Reshaping a nanobody against TsaE

The target is the tRNA threonylcarbamoyladenosine biosynthesis protein TsaE from Robiginitalea biformata.

Target sequence: MKSLDYSLSQIGEAARFILDNAHSKIVCFKGDLGAGKTTLIKEICTILEIEGQVQSPTFGIANEYTLMDSGESIFHLDCYRINCSEEALDFGIEEYLNNGKYVFIEWPDIVDSLLPEMRTEIVILLLNHESRRLTLKNFNT

Starting nanobody, numbered sequentially along the chain: EVQLVESGGGLVQTGDSLRLSCAASGSTSGIRIMAWFRQAPGKQRELVARVTKSGRIAYADFAKVRFTISRDTAKQTVYLQMSSLRPEDTAVYYCAVNKGIRAYWGQGTQVTVSS

Folding the sequences together gives this model.
């Protein structure tokens, strides 16, 4: 388990910390609404040098981006609007998880039973209006 | 491969109704989500509604009251019933499906609503 305190101006350092310490490409993000999960994921995508986004008919649940150099896909899943794990199976979450590509997952609790045992979990705690603490844990490594 | 054919568009007047259809053919096993998008002139393409194979439905806010999505799984066909049409509903309406992690798109059908 590793942790980092960071301000919003240091979000690039937080994103690099995650990429340096994550042992899985399945990376889950926990934290309250407004903790900065989406902003941190976008910063990770910037460091990975995404070129563009592919639109999906999932109301923003599953988002696909392509990397500039390799053309490889990465995925951002936002499970906020999912009401039960069966809904995740309906959109085919297993296809995203079994693809061998990066998958950044917001609000993972509702789909916890579907997640692989080997995964990285990020918990973001809002310390005050300007600073956060991220805690990184690698599972089943 | 999945092929998508939309139909049912046309020119109508404010307050009218239309029903759009989209039939999927080809390798249709594994289609999980069927959806309608629209794109008005000079605007970005936006989701209208989606339905999963188990029948779970979501609507964009603008569509929630006036539009109904439905799916006939046996025919691999998705429908959009549009009622109380307004000039701002004028757009090309696209069918889309999600098979695995891939999306397939139809050619679109024009809906034009005159005052």
């Amino acid at each position: 388990m590793k942790s980092l305190d960071y301000s919003l101006s240091q979000i690039g350092e937080a994103a690099r910390f995650i990429l340096d310490n994550a042992h899985s490409k399945i990376v889950c993000f926990k934290g309250d609404l407004g903790a900065g999960k989406t902003t941190l994921i976008k910063e990770i995508c910037t460091i990975l040098e995404i070129e563009g986004q592919v639109q999906s008919p999932t109301f923003g649940i599953a988002n696909e981006y392509t990397l500039m150099d390799s053309g490889e896909s990465i995925f951002h899943l936002d499970c906020y609007r999912i009401n039960c794990s069966e809904e995740a199976l309906d959109f085919g979450i297993e296809e995203y998880l079994n693809n061998g590509k990066y998958v950044f997952i917001e609000w993972p609790d509702i789909v916890d039973s579907l997640l692989p045992e080997m995964r990285t979990e990020i918990v973001i705690l809002l310390l005050n209006h300007e600073s956060r603490r991220l805690t990184l844990k690698n599972f089943n490594t | 491969e999945v092929q998508l054919v939309e139909s049912g568009g046309g020119l109508v007047q404010t307050g009218d109704s239309l029903r759009l259809s989209c039939a999927a053919s080809g390798s249709t096993s594994g289609i999980r989500i069927m959806a309608w998008f629209r794109q008005a002139p000079g605007k970005q393409r936006e989701l209208v509604a989606r339905v999963t194979k188990s029948g779970r439905i979501a609507y964009a806010d603008f569509a929630k009251v006036r539009f109904t999505i439905s799916r006939d799984t046996a025919k691999q066909t998705v429908y959009l019933q549009m009622s109380s049409l307004r000039p701002e509903d004028t757009a090309v309406y696209y069918c889309a499906v999600n098979k695995g992690i891939r999306a397939y798109w139809g050619q679109g059908t024009q809906v034009t609503v005159s005052s």

Nothing here is measured at the bench: every structure and every effect on binding is a computed prediction.

The first mutant is T52D, and in two words its predicted binding is far worse. In the starting design, T52 in CDR2 rests against target D90 and hydrogen-bonds to it. With aspartate there, the nanobody cannot be placed reliably on the target, so there are no new contacts to inspect. The likely cause is that the swap removes a hydrogen-bond donor and sets one negative charge beside another. The starting design remains the current lead.

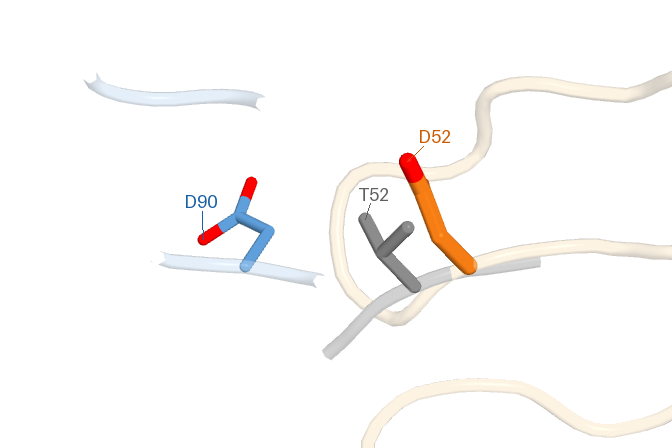
T52D beside target D90, with the old side chain in gray, the new one in orange and the target in blue. These views use one predicted model apiece and draw its polar contacts as dashes; the text counts only contacts that most of the models share.

R56Y is predicted to leave binding to the target about unchanged. R56 in CDR2 lies against target E87 and forms a salt bridge with D90. Tyrosine gives up that bridge, but touches target C84, E86 and E87 and hydrogen-bonds to E86. Other contacts come and go across the interface, and the gains and losses appear to cancel. The swap is not kept.

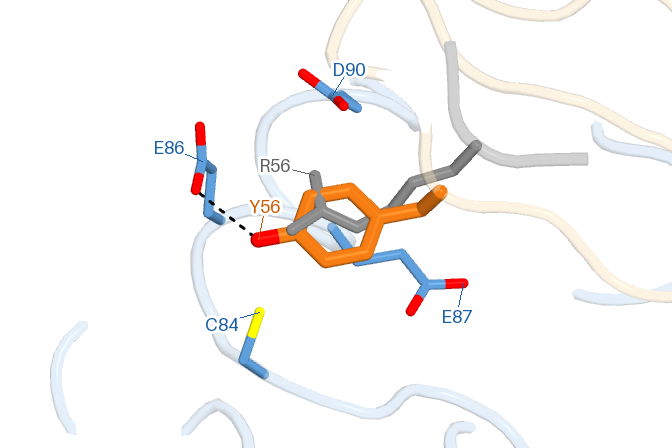
R56Y with target C84, E86, E87 and D90.

With R50N, the modelled association with the target improves. R50 in CDR2 leans on the ring of target F59. Asparagine keeps that contact and adds a hydrogen bond to the backbone of target P57, which suggests that a short, neutral amide fits this loop better than a long, charged side chain. This mutant becomes the current lead.

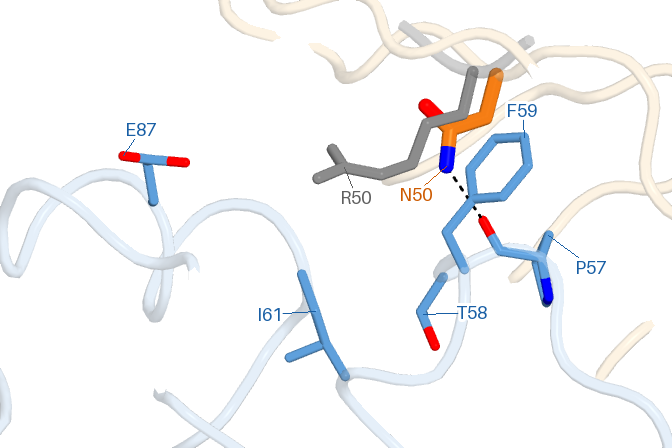
R50N with target P57, T58, F59, I61 and E87.

If I had to sum up the prediction for N50G + G100I, it would be much worse. Glycine removes the side chain that bonds to target P57 and touches F59. In CDR3, isoleucine adds bulk and restricts the backbone where G100 only grazes target E95. No dependable model of the complex emerges, and either swap or both could be responsible. Neither is kept.

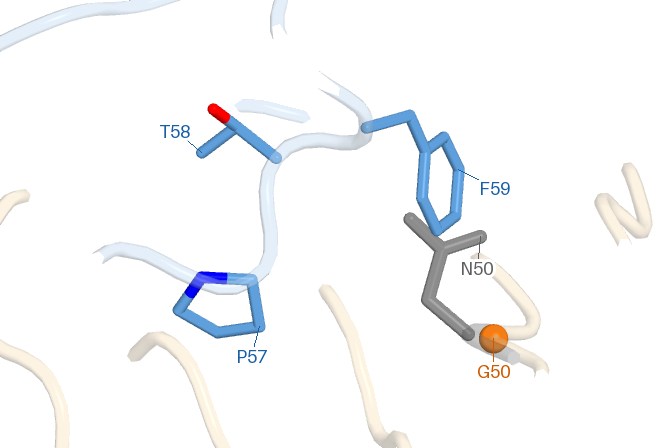
The N50G swap with target P57, T58 and F59.

A58G + I101L is predicted to strengthen binding to the target. In CDR3, I101 sits against target F75, E95 and Y96, and leucine keeps these while also reaching N99. In CDR2, glycine gives up most of the contact that A58 makes with target F59. Binder A60 also leaves F59, and binder R32 loses its salt bridge to target E94. Leucine branches farther from the backbone and may fit its partly aromatic patch better, but the gain cannot be assigned to either swap alone. Both join the current lead.

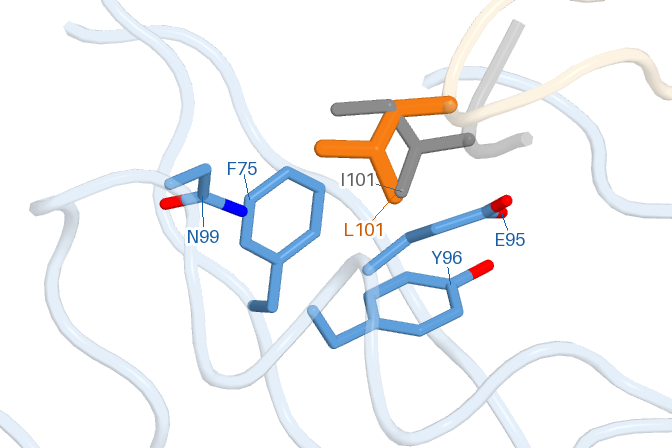
The I101L swap with target F75, E95, Y96 and N99.

With Y59V, the computed association seems to hold. Binder Y59 in CDR2 only skims target F59, and valine does the same, so this side chain probably contributes little to the interface. Neighbouring A60 regains its contact with target F59 without evident benefit. The current lead keeps its tyrosine.

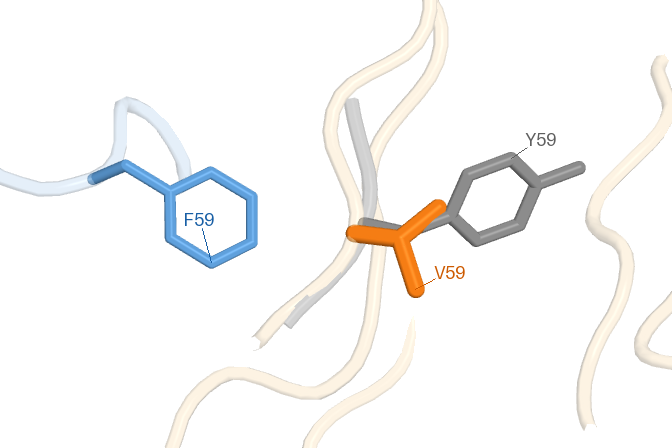
Binder swap Y59V beside target F59.

In a word, the prediction for A103L is better. A103 in CDR3 has no lasting contact with the target, whereas leucine reaches target Q55 and P57. Framework residue R45 meanwhile trades a hydrogen bond to Q55 for packing against it. The longer nonpolar side chain plausibly covers parts of the proline ring and the glutamine that alanine leaves exposed. A103L is carried forward.

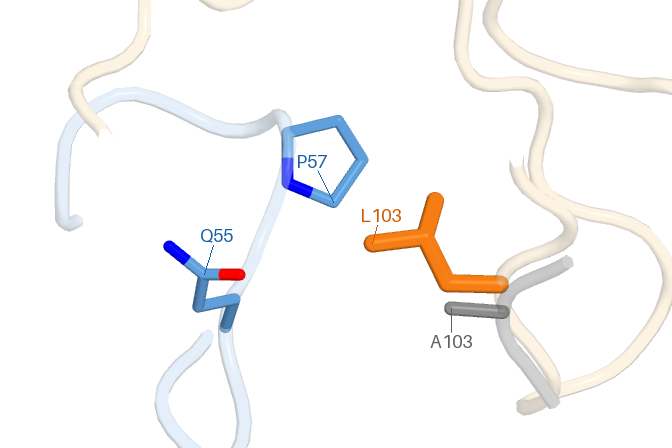
A103L with target Q55 and P57.

Y59V, tried again with L103 in place, is expected to leave binding much as it is. Both tyrosine and valine still make only a glancing contact with target F59, which supports the idea that this position lies at the margin of the site. The current lead stays the same.

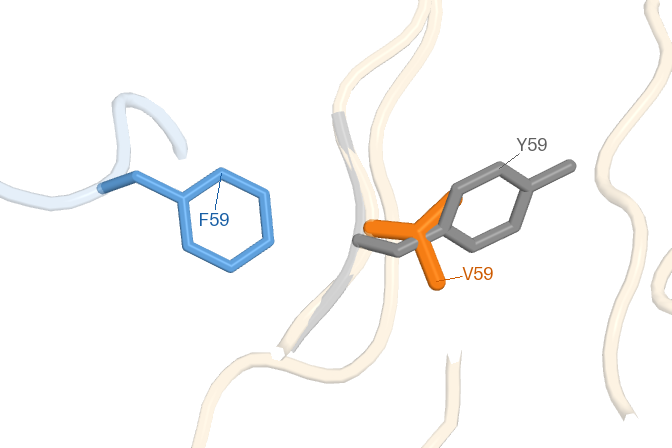
Y59V in the L103 background, beside target F59.

With S54Q, the predicted association appears steady. S54 in CDR2 hydrogen-bonds to target D90, while glutamine simply rests against it. Elsewhere, binder R32 recovers its salt bridge to target E94. That may compensate, or the serine's bond may be dispensable because binder T52 and R56 also engage D90. The swap is set aside.

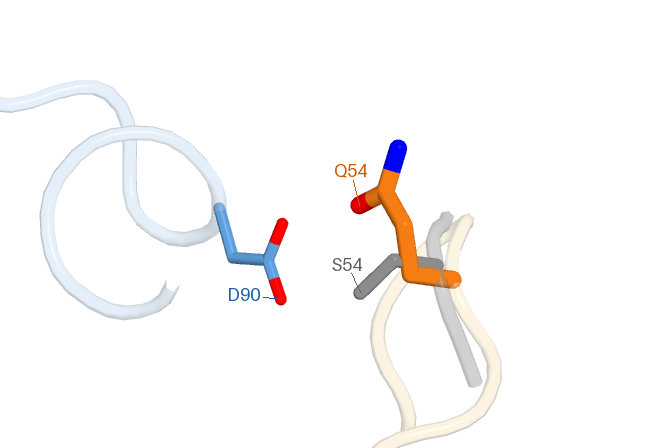
S54Q beside target D90.

My one word for the computed effect of N50Q is worse. Glutamine carries the same amide as asparagine on a chain one carbon longer. It still touches target F59, but the hydrogen bond to the P57 backbone disappears, and binder N98 in CDR3 loses its own contact with P57. The amide seems to help only at the proper reach. The current lead retains N50.

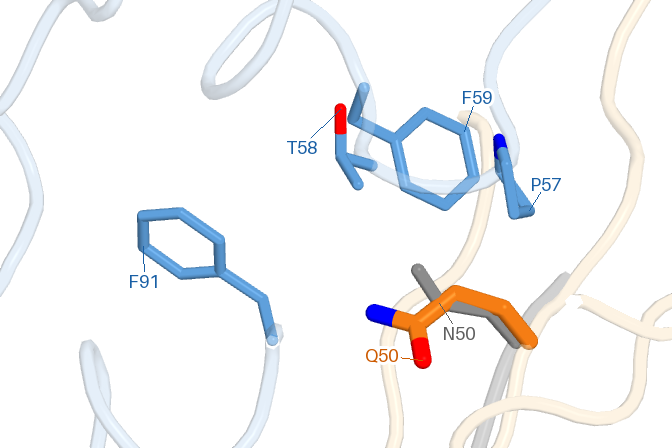
N50Q with target P57, T58, F59 and F91.

L103T leaves predicted binding roughly unchanged. Leucine lies against target Q55 and P57, whereas the smaller threonine only brushes Q55, S56 and P57. Binder R45 switches back from packing against Q55 to hydrogen-bonding with it. The contacts do not explain why threonine matches leucine when alanine falls short, but a large nonpolar group is apparently not required. L103 stays.

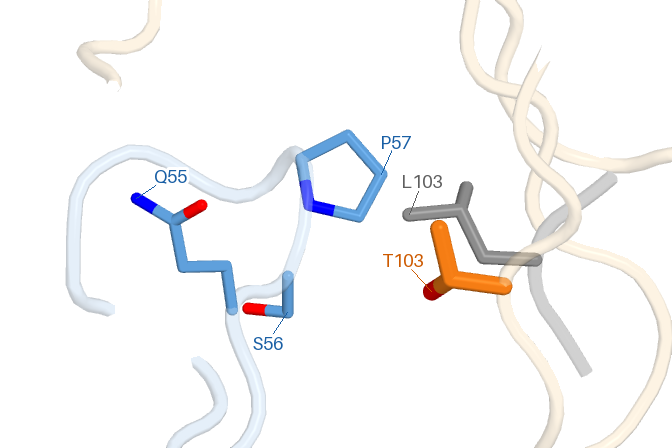
L103T with target Q55, S56 and P57.

With N50D + G100L, the modelled association deteriorates sharply. Aspartate is about the size of asparagine, but it is negatively charged and cannot donate a hydrogen bond to the backbone carbonyl of target P57. Leucine replaces the flexible G100 near target E95. The complex is too uncertain to yield new contacts. As with N50G + G100I, the two positions change together, so their effects cannot be separated. Both swaps are dropped.

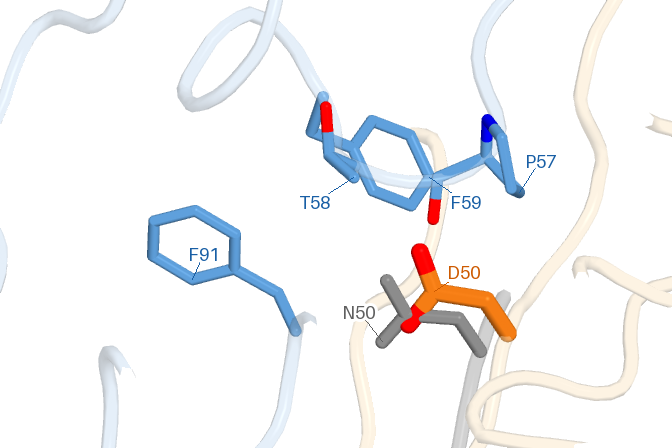
The N50D swap with target P57, T58, F59 and F91.

Summed up in a word, S54K + Y59V is predicted to be neutral. Lysine replaces the serine's hydrogen bond to target D90 with simple packing, and valine again hardly meets target F59. No salt bridge to the lysine appears, a reminder that placing opposite charges close together does not guarantee that they pair. Neither swap is adopted.

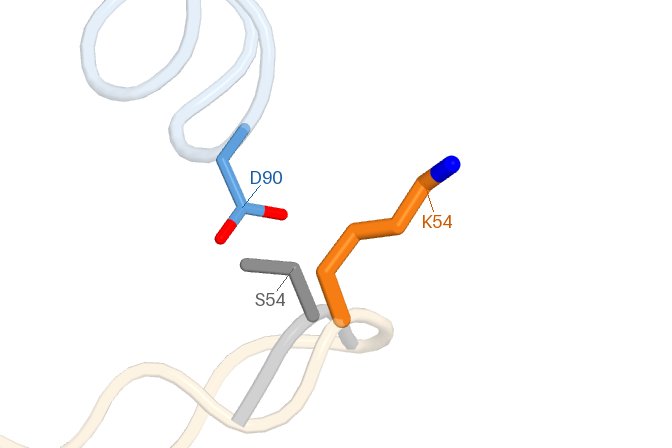
The S54K swap beside target D90.

N50R + L101I is predicted to weaken binding to the target. It restores two starting residues while keeping G58 and L103. Arginine contacts target F59 and F91 but lacks the hydrogen bond to P57, and isoleucine no longer reaches target N99. Binder R45 stops packing against target Q55, while binder R32 regains its bridge to E94. The result agrees with the earlier gain from R50N, though it leaves the share of position 101 unresolved. The current lead stands.

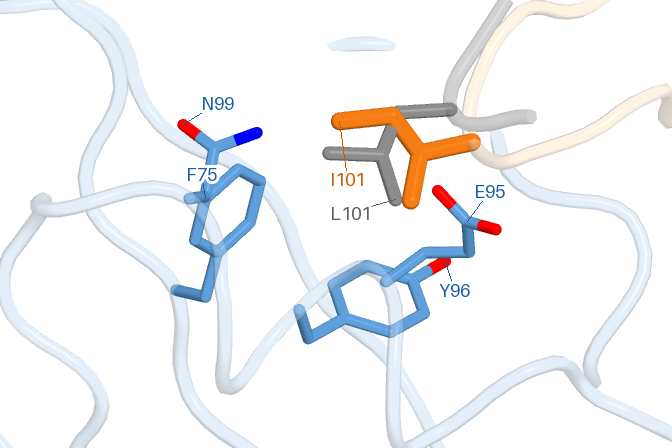
The L101I swap with target F75, E95, Y96 and N99.

With L101F, the computed association deteriorates. Phenylalanine touches the same target residues as leucine, F75, E95, Y96 and N99, so the contacts do not account for the drop. Perhaps the larger, rigid ring fits the space less comfortably, despite its aromatic neighbours. Leucine is kept.

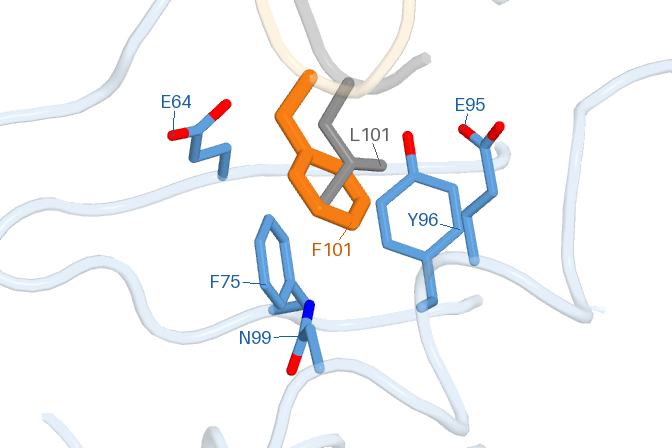
L101F with target E64, F75, E95, Y96 and N99.

The best design overall is R50N + A58G + I101L + A103L. It is predicted to bind far better than the starting nanobody, and its interface is modelled with confidence.

Final sequence: EVQLVESGGGLVQTGDSLRLSCAASGSTSGIRIMAWFRQAPGKQRELVANVTKSGRIGYADFAKVRFTISRDTAKQTVYLQMSSLRPEDTAVYYCAVNKGLRLYWGQGTQVTVSS

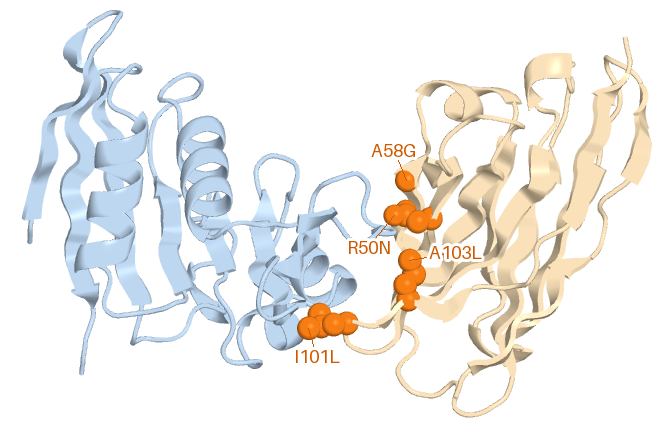
The whole final complex, with the target in pale blue, the binder in pale orange and the side chains that differ from the start as orange spheres.

The predictions favor a binder that fits closely around the target loop from Q55 to F59. Binder position 50 does best with asparagine, which can bond to the P57 backbone while touching F59. At 103, leucine improves on alanine, and threonine does about as well as leucine. Binder I33, F37, R45, L47, A60, N98 and W105 also meet this loop, though no mutant tests them.

On the target patch formed by F75, E95, Y96 and N99, the favored binder residue is leucine at 101, whose gain comes together with glycine at 58. Binder R32, also untested, pairs with E95. Around acidic target D90, the predictions favor keeping a neutral hydrogen-bond donor, threonine, at 52, while binder positions 54 and 56, like the peripheral 59, accept the alternatives tried without gain.

The predictions argue against a negative charge at binder position 52, the longer glutamine or arginine at 50, and phenylalanine at 101. They also strongly disfavor removing the N50 amide while putting a bulky residue in place of G100.